Designing a minibinder against an LTXXQ motif family protein

Target, an LTXXQ motif family protein from Piscirickettsiaceae: MNHQPLNSSSFFQSIPGLVIAGMLAFSAVQAQTPTQGVAQANGLCKNSYSLISYELRPRSMPRFIMALEGDLALSPEQRKQLKQVTDYVPKNVLPMRDEIKAFETKIVEDFVQNGQTPEQLASRLDELQAMKRRLAEEDIRVFNQIKDLLTPAQYQEAVKRAW

Starting binder, 74 residues: MTIEEQAKELLEYLEKYPGDTAVNYYAGIAKEKIEVIKKIKDPEEAQKELEELIEYVKEHVEEHLKEKEKKEKR

The site is mostly helical. One stretch of the target runs from R59 to E69, with the nonpolar P62, M66 and A67 near the charged R63. Another runs from R79 to D98 and includes T86, D87, V89, P90 and L94. The binder meets them with its second helix (T21, Y25, Y26, I29, E32, K33, V36) and its third (E49, Y56, H60). All structures and binding effects here are computed predictions, not experimental measurements. Each round makes substitutions in the running best, initially the starting binder, and is compared with it.

In round 1, K31→R seems to leave predicted affinity intact. Position 31 is on the second helix, but neither lysine nor arginine keeps a steady hold on the target, and the charge is conserved. Binder K33 loses its packing against target A67 at no evident cost. The starting binder stays.

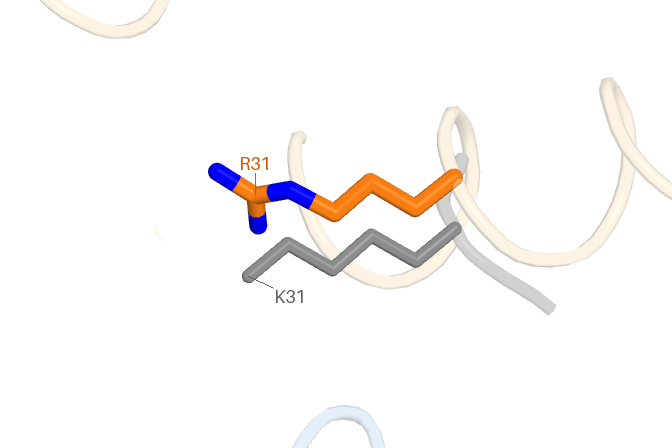
K31→R, with no target residue near enough to draw; close-ups show old side chains in gray, new ones in orange and target residues in blue. These views use one predicted model apiece and draw its polar contacts as dashes; the text follows the consensus of the predictions, so the two can differ.

Round 2 puts G28→M and K33→Y on the binder; predicted affinity decreases relative to the running best. G28 only grazes target R63, whereas K33 hydrogen-bonds to the target's M66 backbone, lies against A67 and forms a salt bridge with E69. Tyrosine cannot supply that charge, and methionine adds bulk near R63. Either could matter, but the variant has no reliable pose to inspect, and it is dropped.

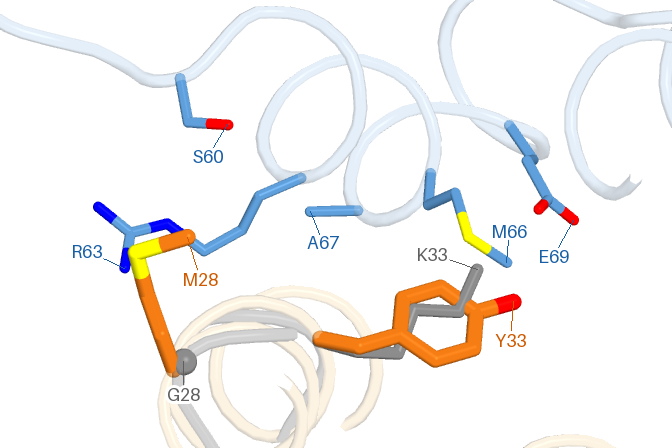
G28→M and K33→Y laid onto the earlier pose, near target R63, M66, A67 and E69.

Due to Y25→I and Y26→D in round 3, the modelled interaction is undermined. Y25 covers target T86, V89, P90 and L94 and hydrogen-bonds to the T86 backbone. Y26 rests on target P90 and hydrogen-bonds to D87. The pair removes both rings and may set an acid beside an acid. The model cannot place this variant with confidence, so these explanations remain inferences, and neither substitution is kept.

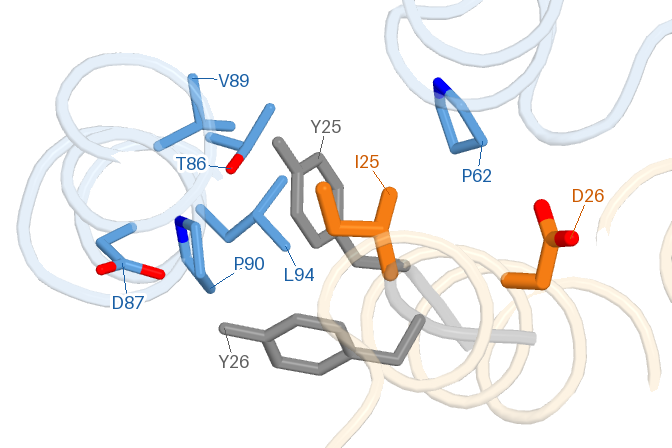
Y25→I and Y26→D beside target T86, D87, V89, P90 and L94.

In round 4, Y25→W seems to enhance predicted affinity greatly. Tryptophan keeps the tyrosine's contacts, including the hydrogen bond to the target's T86 backbone, and also reaches P62 and R63, with a backbone hydrogen bond to the latter. The larger ring probably fills the space between the two target stretches more completely while still offering a hydrogen bond donor. Although binder T21 loses its hydrogen bond to target D98, this becomes the running best.

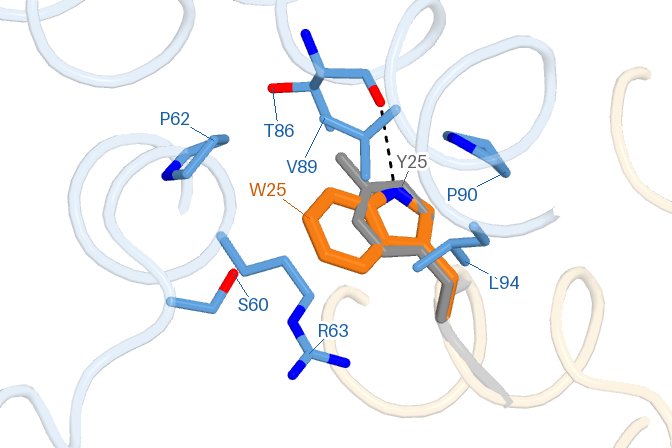
Y25→W among target P62, R63, T86, V89, P90 and L94, with the old binder laid onto the new pose.

Round 5 places E49→K and Y56→I on the third helix; predicted affinity falls far below the running best. E49 now only brushes target R79, but Y56 lies against target M66, K83 and D87 and hydrogen-bonds to D87. Isoleucine has neither the reach nor the hydroxyl for that role, which makes it the likelier cause, though the charge reversal at 49 may contribute. No dependable pose emerges, and both are discarded.

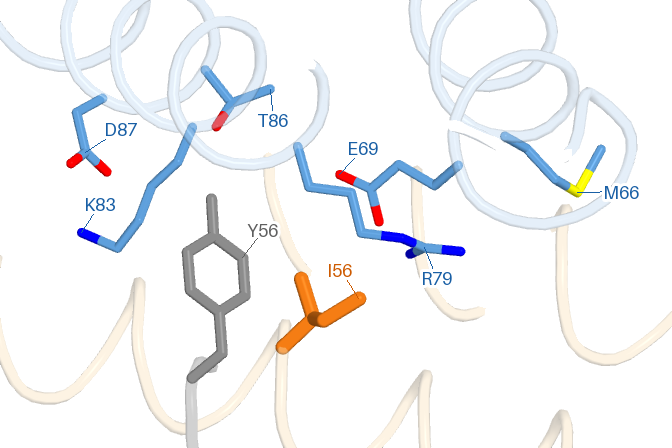
Y56→I near target M66, K83, T86 and D87.

Due to Y26→V and E32→I in round 6, the computed interaction is severely undermined. Valine cannot reproduce the hydrogen bond from Y26 to target D87 and offers less surface to P90. Isoleucine removes a negative charge near target R59 and R63, which E32 only skims in this design. With the binding geometry uncertain, the two effects cannot be separated. The running best stands.

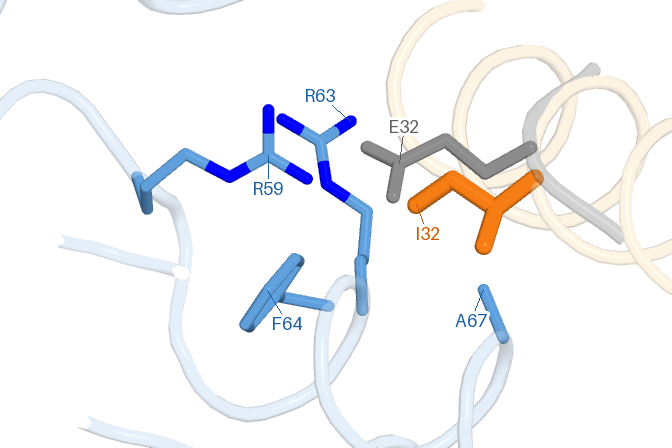
E32→I laid onto the earlier pose, near target R59, R63, F64 and A67.

In round 7, K41→Q seems to leave modelled affinity about the same. This loop position has no lasting target contact with either side chain. The pose shifts and binder T21 recovers its hydrogen bond to target D98, so an extra hydrogen bond need not mean a better design. The substitution is not carried forward.

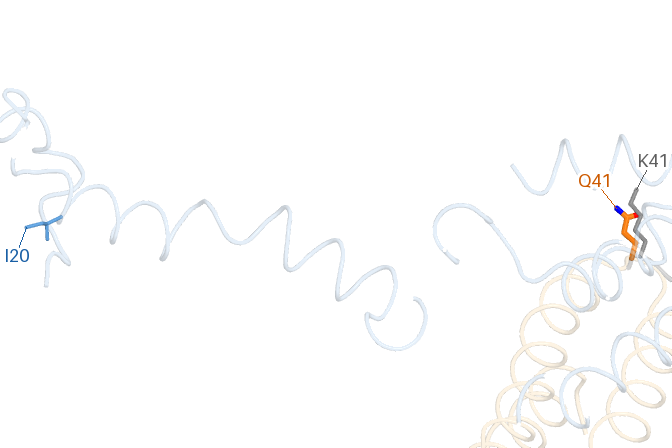
K41→Q, with target I20 nearby.

Round 8 puts T21→S and I29→V on the binder; predicted affinity increases relative to the running best. Serine keeps threonine's packing on target L94 and adds the hydrogen bond to D98. Valine retains target R63 but gives up isoleucine's contacts with M66 and T86. Trimming the side chains on either side of W25 may help the helix settle, but neither substitution can be credited alone. Both enter the running best.

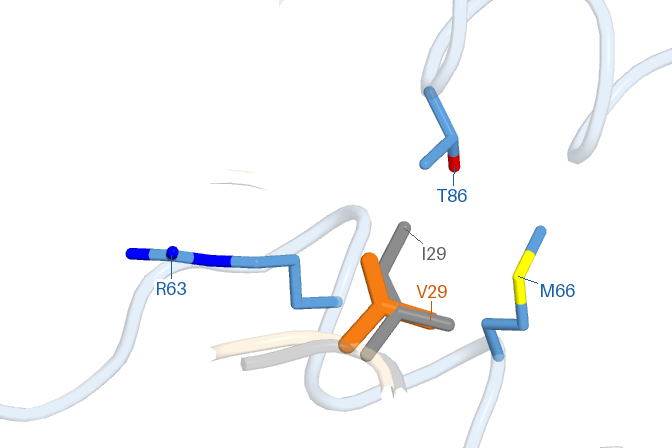
I29→V beside target R63, M66 and T86.

Due to Y26→I and G28→L in round 9, the predicted interaction is badly undermined. Isoleucine still touches target P90 but loses the hydrogen bond to D87, while leucine presses against target R63, which glycine hardly reached. The pose shifts: binder W25 loses its hydrogen bonds and its packing on target T86, and binder D20 comes close to the like-charged target D98. New contacts from binder S21 to target R97 and D98 apparently do not compensate. The pair is dropped.

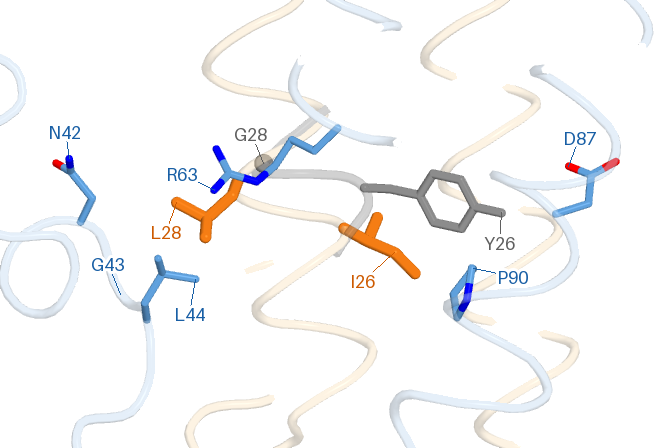
Y26→I and G28→L, with target R63, D87 and P90 among the surrounding residues.

In round 10, K38→L and K41→P seem to leave computed affinity intact. Position 38 is on the second helix and 41 is in the following loop, and neither engages the target steadily before or after. That probably explains why such large chemical changes are tolerated. The running best is unchanged.

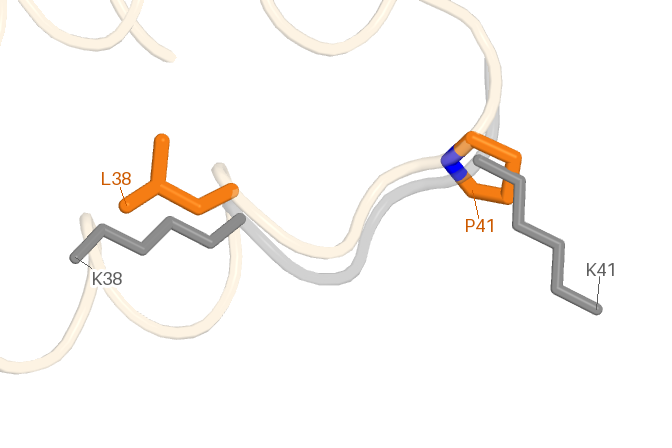
K38→L and K41→P, with no target residue close enough to draw.

Round 11 introduces E32→S and V36→I; predicted affinity decreases relative to the running best. In the current design E32 forms a salt bridge with target R59, whereas serine merely grazes A67. Position 36 rests on target A67 as either valine or isoleucine. The lost charge pair is the more visible explanation, though it is not isolated. Binder E49 no longer sits near the like-charged target E69, but the pair is still set aside.

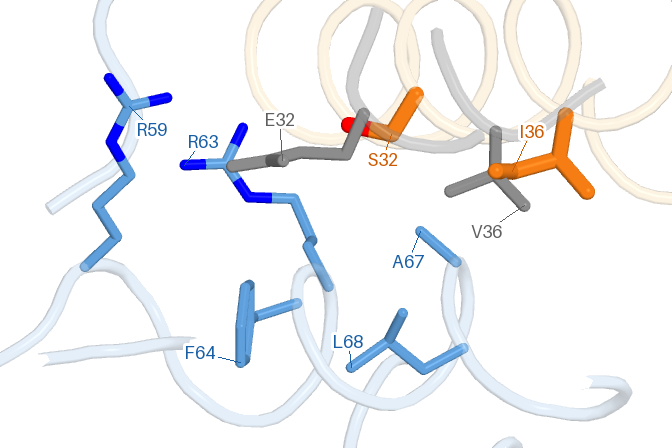
E32→S and V36→I near target R59, R63, F64, A67 and L68.

Due to E32→F in round 12, the modelled interaction is undermined. Phenylalanine trades the salt bridge for packing against target R59, R63 and F64. Binder K33 also loses its hydrogen bond to the target's M66 backbone and its salt bridge with E69, while binder E49 again escapes E69. This single substitution suggests that an acid suits the arginine-rich edge better than added nonpolar surface does. E32 stays.

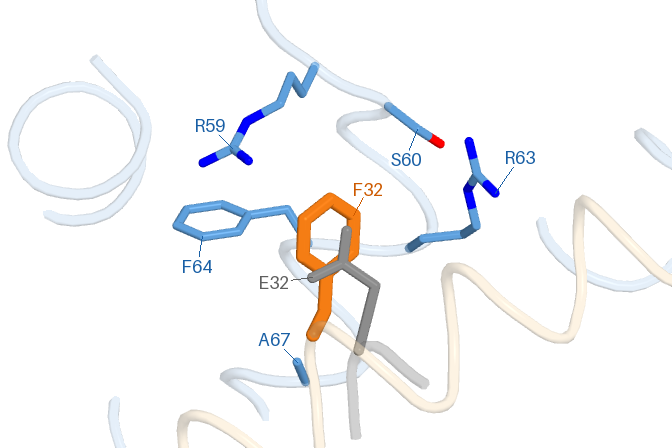
E32→F beside target R59, R63 and F64.

In round 13, W25→L seems to diminish predicted affinity sharply. Leucine is hydrophobic, but it lacks the ring's hydrogen bond donor and probably cannot span from target P62 and R63 to T86, V89, P90 and L94. The variant has no trustworthy pose. Together with round 4, this points to a need for a large aromatic side chain, and W25 is retained.

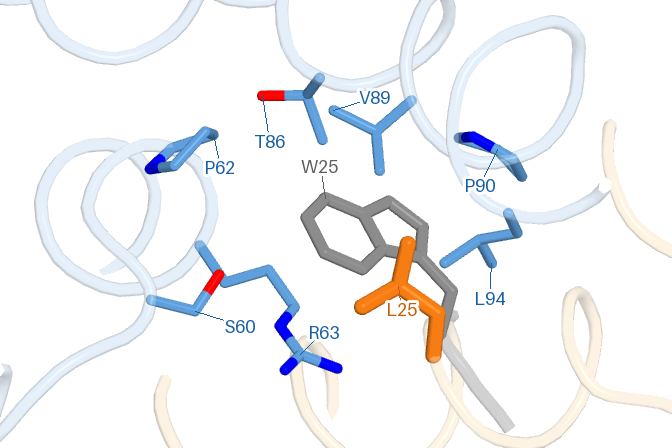
W25→L laid onto the earlier pose, among target P62, R63, T86, V89, P90 and L94.

Round 14 puts K31→R on the binder again; predicted affinity roughly matches the running best. The pose shifts, but neither side chain makes a persistent target contact, as in round 1. K31 remains.

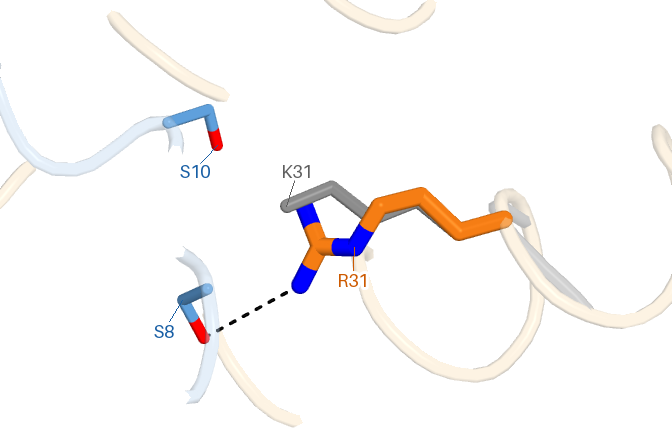
K31→R near target S8 and S10, with the old binder laid onto the new pose.

Due to E32→M and Y56→R in round 15, the computed interaction is strongly undermined. Methionine cannot form the salt bridge to target R59. Arginine could in principle pair with target D87, but it removes the ring lying on M66 and K83 and may bring a positive charge near that lysine. The model finds no convincing placement, so the cost cannot be divided between them. Neither is kept.

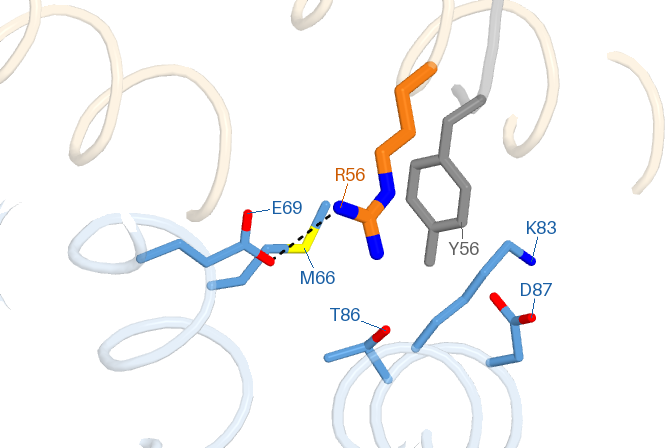
Y56→R near target M66, E69, K83, T86 and D87.

In round 16, V29→S seems to diminish predicted affinity. Serine still touches target R63, but the pose moves. Binder W25 loses target P62 and its hydrogen bond to the T86 backbone, and binder Y26 loses its bond to target D87. Binder K33 gains only a hydrogen bond to the target's A67 backbone. A branched nonpolar residue at 29 may hold the neighboring rings in position, so valine stays.

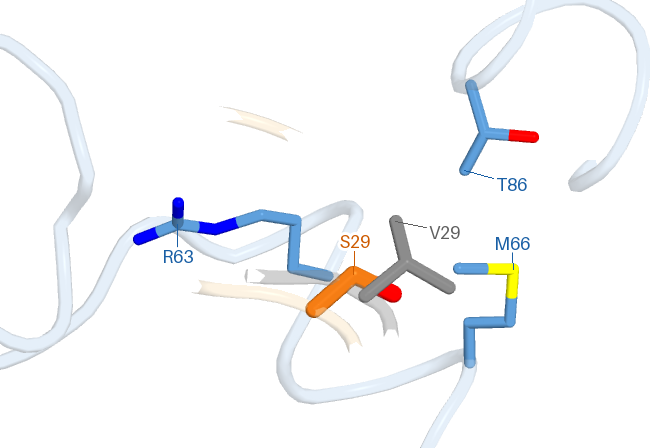
V29→S beside target R63, M66 and T86.

Round 17 puts S21→K and H60→N on the binder; predicted affinity increases relative to the running best. Lysine replaces serine's hydrogen bond to target D98 with packing and a salt bridge, and both it and binder W25 lose touch with target L94. On the third helix, asparagine only grazes target D87, which histidine packed against and hydrogen-bonded to. The new charge pair is a plausible source of the gain, but it is not isolated. Both substitutions are kept.

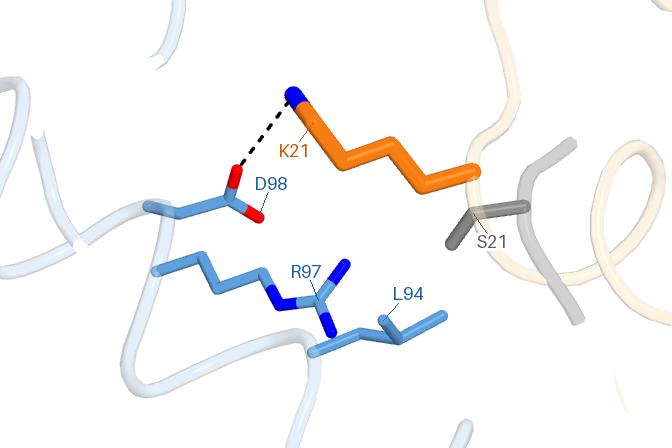
S21→K near target L94, R97 and D98.

This is the best design overall. It differs from the start by T21→K, Y25→W, I29→V and H60→N, has a confidently modelled interface, and is predicted to bind far better.

Final binder: MTIEEQAKELLEYLEKYPGDKAVNWYAGVAKEKIEVIKKIKDPEEAQKELEELIEYVKENVEEHLKEKEKKEKR

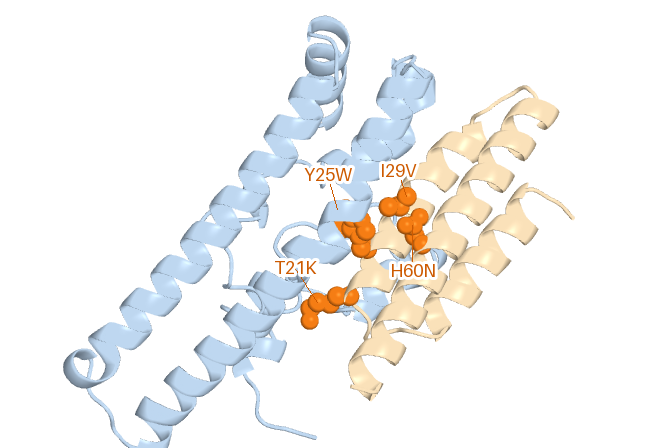
The final complex, with the target in pale blue, the binder in pale orange and side chains that differ from the start as orange spheres.

For this target, the predictions most clearly favor a large aromatic residue at binder position 25, with tryptophan bridging target P62 and R63 to T86, V89 and P90. They also favor keeping tyrosines at 26 and 56, where each combines packing with a hydrogen bond to target D87, although these were only replaced alongside other substitutions. Position 29 suits a branched nonpolar residue against target R63 and M66, and V36 provides a small nonpolar contact with A67.

Around these, the predictions favor complementary charge: lysine at binder position 21 for target D98 and at 33 for target E69, both on the evidence of paired substitutions. Glutamate is preferred at 32, although its salt bridge to target R59 comes and goes and is not among the final contacts. Binder positions 31, 38 and 41 tolerate the changes tried. The predictions argue against an aliphatic residue at 25, serine at 29, phenylalanine at 32 and, less certainly, bulk at 28 or the loss of either tyrosine.